Designing a minibinder against an OsmC-like protein

The surface that the binder covers on this target, an OsmC-like protein from Eubacteriales, is mostly helical. It combines nonpolar side chains and a tyrosine with several lysines and arginines, whose positive charges sit at the ends of long hydrocarbon stems.

Target sequence: MDVKVKHIKGMHFQAEGNSKAVTHLDTSTVAGGSGMGASPMEMVLMATAGCSGMDVVSILGKMRIKYTRFEVAVHGDRAAEHPRVFTDVELVYKFWGDGLAQDKLERAVTLSLNKYCSVANMIDKAANLTYRIEVNPE

The starting design, a helical minibinder of 73 residues: GIDYNLMNRALRKVAGDPDAEDKVREFFREADAGNSYAASIALDLLGDTGLLSPADLAELAAYDERERRRHAQ

The two are predicted to dock like this:
Amino acid sequence: MDVKVKHIKGMHFQAEGNSKAVTHLDTSTVAGGSGMGASPMEMVLMATAGCSGMDVVSILGKMRIKYTRFEVAVHGDRAAEHPRVFTDVELVYKFWGDGLAQDKLERAVTLSLNKYCSVANMIDKAANLTYRIEVNPE
Amino acid sequence: GIDYNLMNRALRKVAGDPDAEDKVREFFREADAGNSYAASIALDLLGDTGLLSPADLAELAAYDERERRRHAQ
């Protein structure tokens, strides 16, 4: 697996991997960025949620679970001292739909986090990774 | 492919039970061909059903592992 990350201007970088999809990196405007993309630390959280989210979609599809909307929200707490690494990461799996079987949602999430999600397993070695499931949240 | 061969081995383990055979086919039905772990996920879900003995599940898992290693070479 290979990726290329190209400096464009200021703190804006452009990234491409084998998928040919282009992704943008930047920093916040408070930190001198131009707002052209997610920060590297945000991309770590996005990769964690995206990796597990793709597993969950695949697993629930095999289980024939019909949800109308699915989101993974992620919160990361960072150490106060440099290099300000994530210390705690919480994944919040949000499902909307009628008659969603809680035990099947739990199985899909734990099967991903414990066995299949490479990114989550890498992050869990560096930070305290936790999750919760919300069904039909406001 | 790997998914077809593993599915057929699982079907032989439940042969003679049409409902179990239907469940096996349901779990091994892959929507996207690009998921290299689709067969392994299907086997884990099949294990949750209680349709197969621990020994049969171990045999299927060992086959799946050997085929994944062979294709990685």

Most of the starting interface comes from binder helix 3. Its Ile41 and Leu45 lie against target Ile59 and Lys62, with Leu45 also reaching Met63, while binder Tyr37, Ser40, Ile41 and Asp44 gather around target Tyr116. Binder Asp44 and Asp48 form salt bridges with target Lys115 and Arg107, respectively. Binder helix 2 passes beside target Lys62 and the loop residue Arg64.

All structures and changes in binding described here come from a computational model's assessment of each variant, not from measurement. Each round makes one or more replacements in the best design so far and is compared with it.

1. Binder Ala42→Asp, in helix 3, lowers predicted affinity. The alanine only grazes target Lys62. An acid might be expected to pair with that lysine, but the model cannot place the variant reliably, so the contacts do not explain the loss. The starting design is kept.

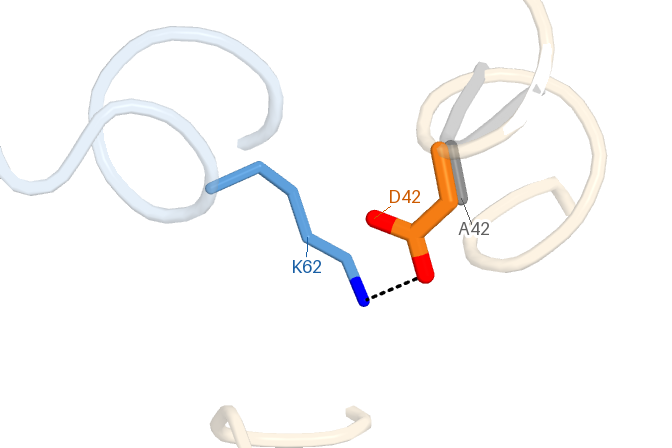
Ala42→Asp beside target Lys62, with the old side chain in gray, the new one in orange and the target's residues in blue. Dashes in these pictures mark polar contacts in a single prediction; only those that persist from model to model count as bonds in the text.

2. With Leu45→Asp in helix 3, predicted affinity falls. The leucine rests against target Ile59, Lys62 and Met63, whereas the variant has no dependable binding position. A likely reason is that aspartate offers less nonpolar surface and brings a charge that is costly to pull out of water.

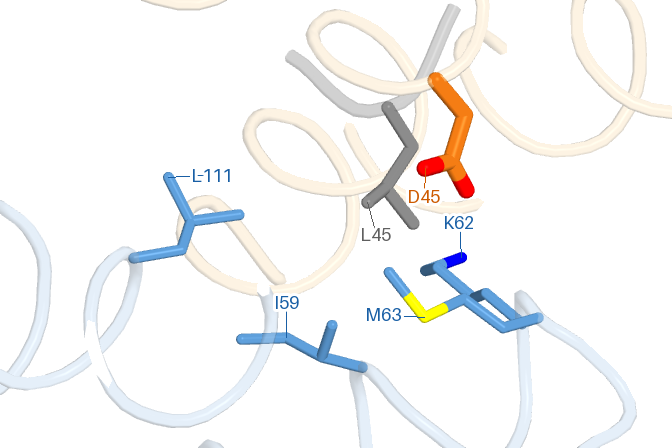
Leu45→Asp, with the variant superimposed on the earlier design's pose, near target Ile59, Lys62, Met63 and Leu111.

3. Tyr37→Arg, also in helix 3, leaves predicted affinity about the same. Like the tyrosine, the arginine lies against target Tyr116, and it adds a hydrogen bond to that residue's backbone and a salt bridge to target Asp55. The cost of desolvating and ordering a flexible, charged side chain may cancel these gains. Tyr37 stays.

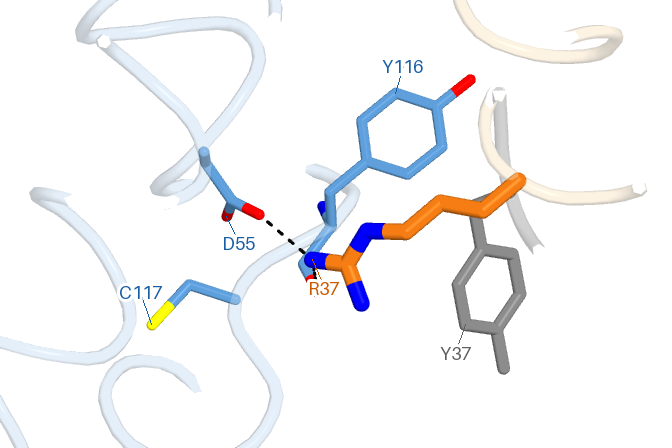
Tyr37→Arg with target Asp55, Tyr116 and Cys117.

4. The helix 3 replacements Ser40→Phe, Asp44→Glu and Leu45→Met together come out behind in the prediction. Originally Ser40 meets target Tyr116, Asp44 bonds to target Lys115 and Tyr116, and Leu45 covers the nonpolar patch. Each new side chain is longer or bulkier, so crowding is plausible, but the variant's placement is uncertain and no single replacement can be blamed.

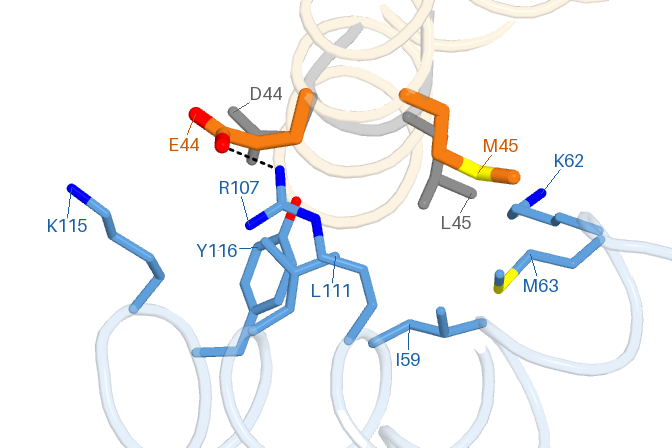
Asp44→Glu and Leu45→Met among target residues including Ile59, Met63, Lys115 and Tyr116.

5. Predicted affinity is lower with Asp48→Ala in helix 3. The aspartate forms a salt bridge with target Arg107, which a methyl group cannot do, and the model no longer settles on a clear arrangement of the two proteins. This suggests that the charge pair helps hold the helix in place.

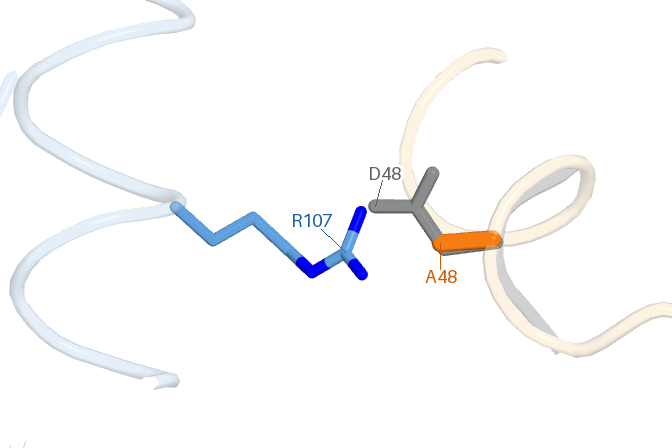
Asp48→Ala opposite target Arg107.

6. Asp44→Trp, one helical turn earlier, also lowers predicted affinity. The aspartate fits against target Leu111, Lys115 and Tyr116, pairing with the lysine's charge and hydrogen bonding to the tyrosine. Tryptophan lacks the carboxylate and may be too large for this space, although the modelled complex is too uncertain to show its contacts.

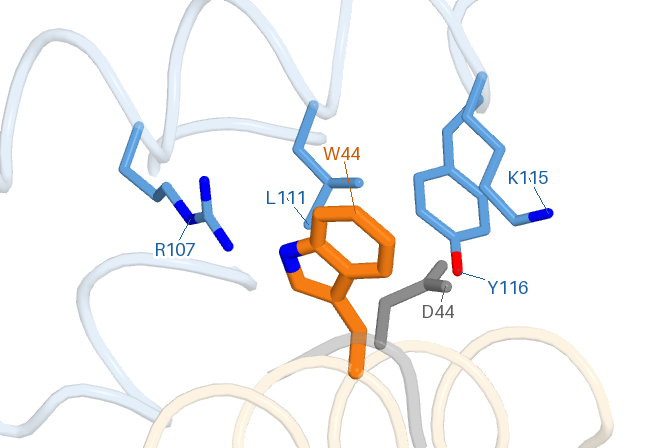
Asp44→Trp with target Arg107, Leu111, Lys115 and Tyr116.

7. This round combines Glu30→Asp in helix 2 with Tyr37→Phe and Asp48→Leu in helix 3, and predicted affinity falls. Beforehand, Glu30 only brushes target Lys62, Tyr37 leans on target Tyr116, and Asp48 pairs with target Arg107. The new contacts cannot be read reliably. Losing the salt bridge would fit round 5, but the other two replacements may contribute.

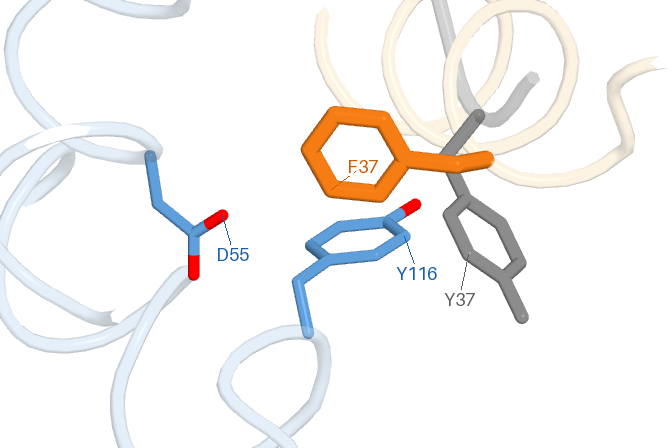
Tyr37→Phe near target Asp55 and Tyr116.

8. A variant with Phe27→Met and Arg29→Gln in helix 2, plus Asp44→Glu in helix 3, comes out behind in the prediction. The backbone of Phe27 hydrogen bonds to target Lys62, and Arg29 sits near the like charge of target Arg64. Removing that repulsion ought to help, yet the variant docks ambiguously. Asp44→Glu is shared with round 4, which casts suspicion on the longer acid without isolating it.

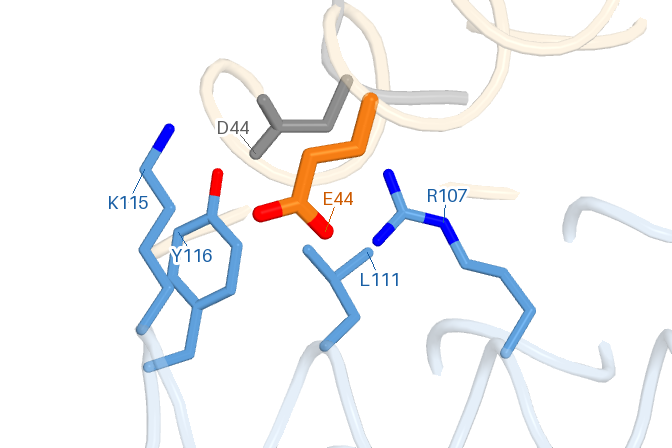
Asp44→Glu, with the variant overlaid on the earlier design's pose, beside target Arg107, Leu111, Lys115 and Tyr116.

9. With Tyr37→Met in helix 3, predicted affinity is essentially unchanged. Methionine keeps the contact with target Tyr116 and also touches target Asp55, while binder Lys23 gains a hydrogen bond to the backbone of target Lys62. Taken with round 3, this suggests that position 37 accepts quite different side chains that can reach Tyr116. The replacement is not carried forward.

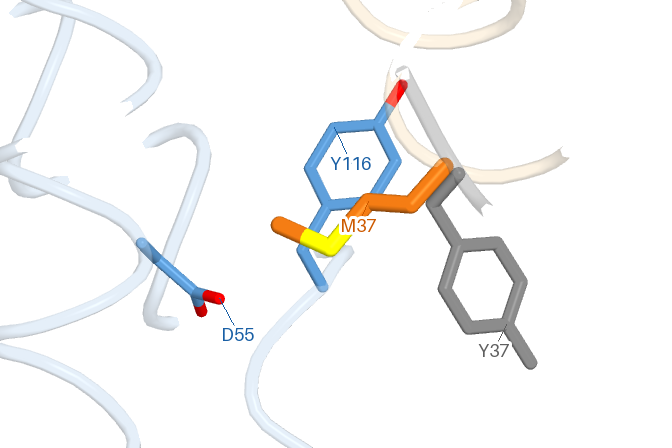
Tyr37→Met next to target Asp55 and Tyr116.

10. Predicted affinity falls with Phe27→His in helix 2. The phenylalanine bonds to target Lys62 through its backbone, which histidine could also do, so that contact does not explain why the variant lacks a well-defined position. The smaller, more polar ring may give poorer support to the binder's own helices.

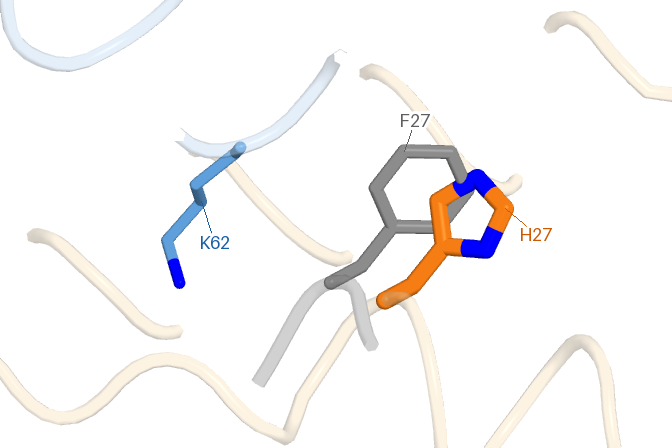
Phe27→His near target Lys62.

11. The charge reversal Glu30→Lys, in helix 2, comes out about level in the prediction. The glutamate makes only a glancing contact with target Lys62, and the lysine has no consistent partner on the target. Charge seems to matter little at this peripheral position. The starting design is still the best design so far.

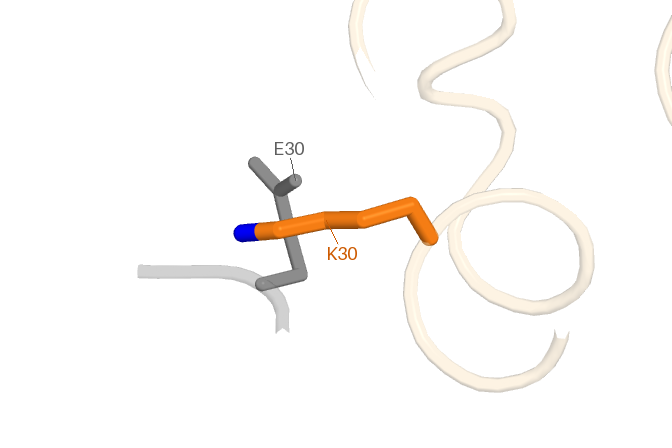
Glu30→Lys, with the old binder superimposed on the new pose and no target residue close enough to draw.

12. With Ala42→Tyr in helix 3, predicted affinity rises sharply. Where alanine hardly reaches target Lys62, tyrosine lies against it. An aromatic ring offers a broad surface to a lysine's hydrocarbon stem and can also attract its charge. Since aspartate comes out behind here in round 1, covering the lysine appears more useful than offering it an opposite charge. This variant becomes the best design so far.

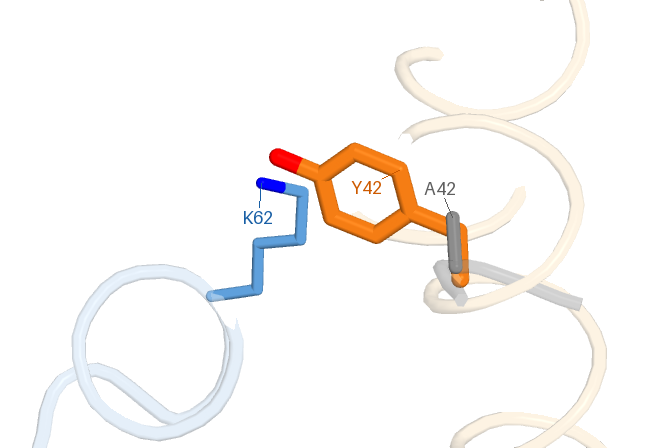
Ala42→Tyr beside target Lys62.

13. Asp48→Lys in helix 3 makes predicted affinity much lower. The salt bridge to target Arg107 is no longer possible, and the model finds no convincing way to seat the binder. A positive side chain facing that arginine probably turns attraction into repulsion.

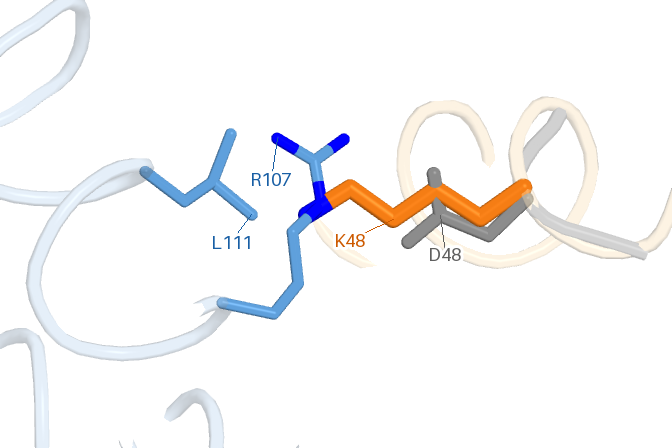
Asp48→Lys, with the variant overlaid on the earlier design's pose, near target Arg107 and Leu111.

14. Ala38→Ser and Tyr42→Asp in helix 3, with Ala55→Glu in helix 4, come out far behind in the prediction. Ala38 only skims target Lys62, Tyr42 covers it, and Ala55 makes no lasting target contact. The variant's binding position is unresolved. Loss of the ring is the likeliest cause, given rounds 1 and 12, though this round cannot separate the three replacements.

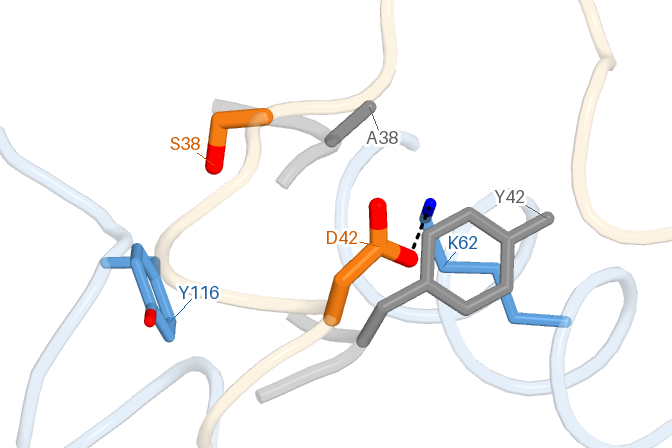
Tyr42→Asp and Ala38→Ser with target Lys62 and Tyr116.

15. Predicted affinity is lower with Asp48→Glu in helix 3. The glutamate keeps the salt bridge and lies against target Arg107, so the contacts offer no clear explanation. Its extra methylene may cost flexibility on binding or make the geometry less favorable. Asp48 stays.

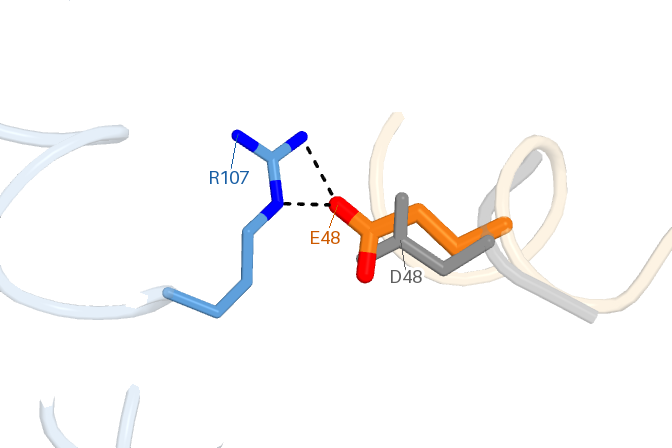
Asp48→Glu opposite target Arg107.

16. Ala38→Ser on its own, in helix 3, raises predicted affinity. Serine turns a marginal contact with target Lys62 into a hydrogen bond, and its hydroxyl probably helps by giving the lysine a polar partner with little added bulk. The same replacement is part of the loss in round 14, which shows how a combination can hide a useful change. Ser38 joins Tyr42 in the best design so far.

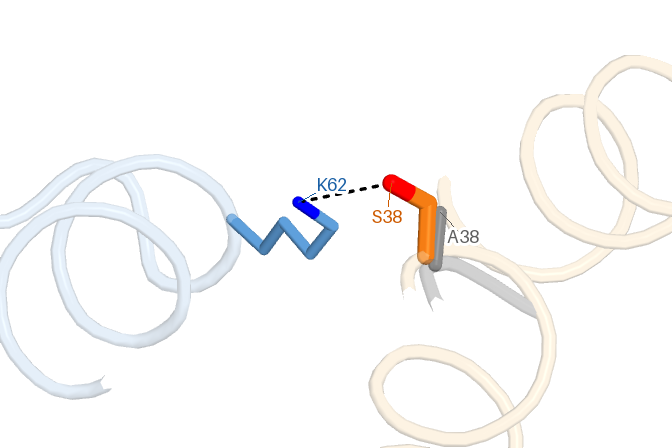
Ala38→Ser beside target Lys62.

17. With Tyr4→Arg in helix 1, Asp22→Tyr in helix 2 and Ser53→Thr in a loop, predicted affinity is higher. Positions 4 and 53 have no persistent target contact before or after. Asp22 scarcely meets target Arg64, whereas Tyr22 rests against it, as aromatic rings often do with arginine. That contact is the most plausible source of the gain, but it is not tested alone. All three replacements are carried forward.

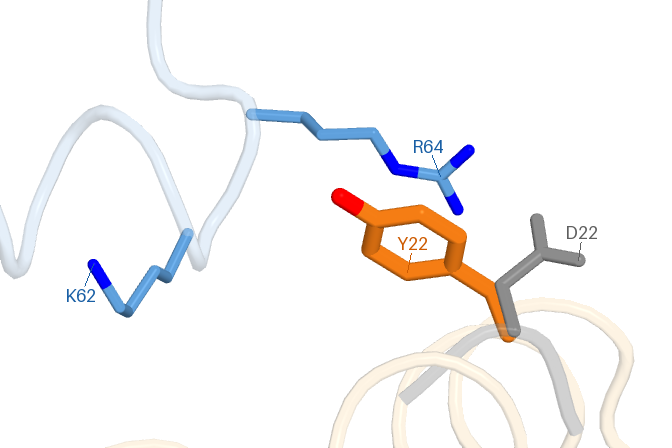
Asp22→Tyr with target Lys62 and Arg64.

18. Tyr37→Glu, Tyr42→Leu and Leu45→Ile are made together in helix 3, and predicted affinity falls steeply. In the best design so far, Tyr37 hydrogen bonds to target Asp55 and touches target Ser58 and Tyr116. Glutamate gives up these contacts and puts a negative charge near Asp55. Leu42 still meets target Lys62, and Ile45 still meets Lys62 and Met63, though their shapes may fit less well. Repulsion at position 37 is a reasonable suspect, but its share of the loss is unknown.

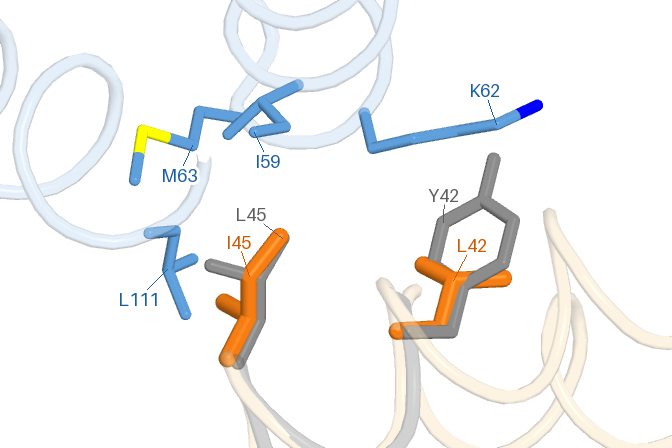
Leu45→Ile and Tyr42→Leu with target Ile59, Lys62, Met63 and Leu111.

19. Asp48→Ala, now made in the design from round 17, comes out far behind in the prediction. The salt bridge from helix 3 to target Arg107 gives way to a faint contact. This agrees with round 5 and suggests that the contacts added elsewhere cannot substitute for the charge pair.

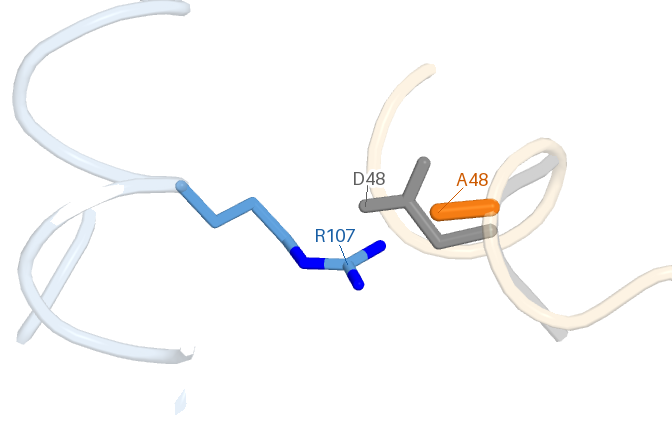
Asp48→Ala next to target Arg107.

The best design overall is the variant from round 17. It differs from the start by Tyr4→Arg, Asp22→Tyr, Ala38→Ser, Ala42→Tyr and Ser53→Thr. Its predicted affinity is much higher than that of the starting design, and its interface is modelled with confidence.

Final sequence: GIDRNLMNRALRKVAGDPDAEYKVREFFREADAGNSYSASIYLDLLGDTGLLTPADLAELAAYDERERRRHAQ

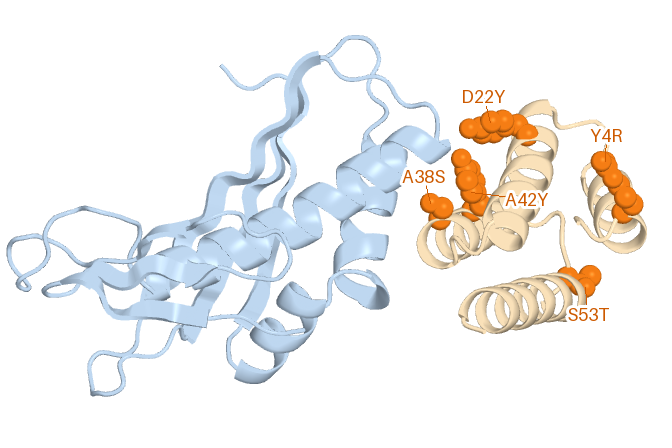
The whole final complex, with the target in pale blue, the binder in pale orange and the side chains that differ from the start as orange spheres.

The predictions favor a binder whose helix 3 surrounds target Lys62, with an aromatic ring at binder position 42 and a small hydrogen-bonding serine at 38. Beside them, nonpolar binder Ile41 and Leu45 cover the patch formed by target Ile59, Lys62 and Met63. The same helix does best with two short acids: Asp44 for target Lys115 and Tyr116, and Asp48 for target Arg107, where even glutamate lowers predicted affinity.

Around target Tyr116, the best design keeps a small polar Ser40, while binder position 37 accepts tyrosine, arginine or methionine about equally in the starting design. On helix 2, the predictions prefer phenylalanine to histidine at 27 and tolerate either charge at 30. Binder Tyr22 and a salt bridge from Asp19 engage target Arg64, although their separate contributions are untested.

The predictions argue against aspartate at binder position 42 or 45, tryptophan at 44, and removing or reversing the charge at 48. Glutamate at 37 or 44 is also suspect, but only on the evidence of combined replacements. Although this surface is rich in positive charge, acids appear to suit it only at particular positions, and the one large predicted gain comes from laying a ring against a lysine.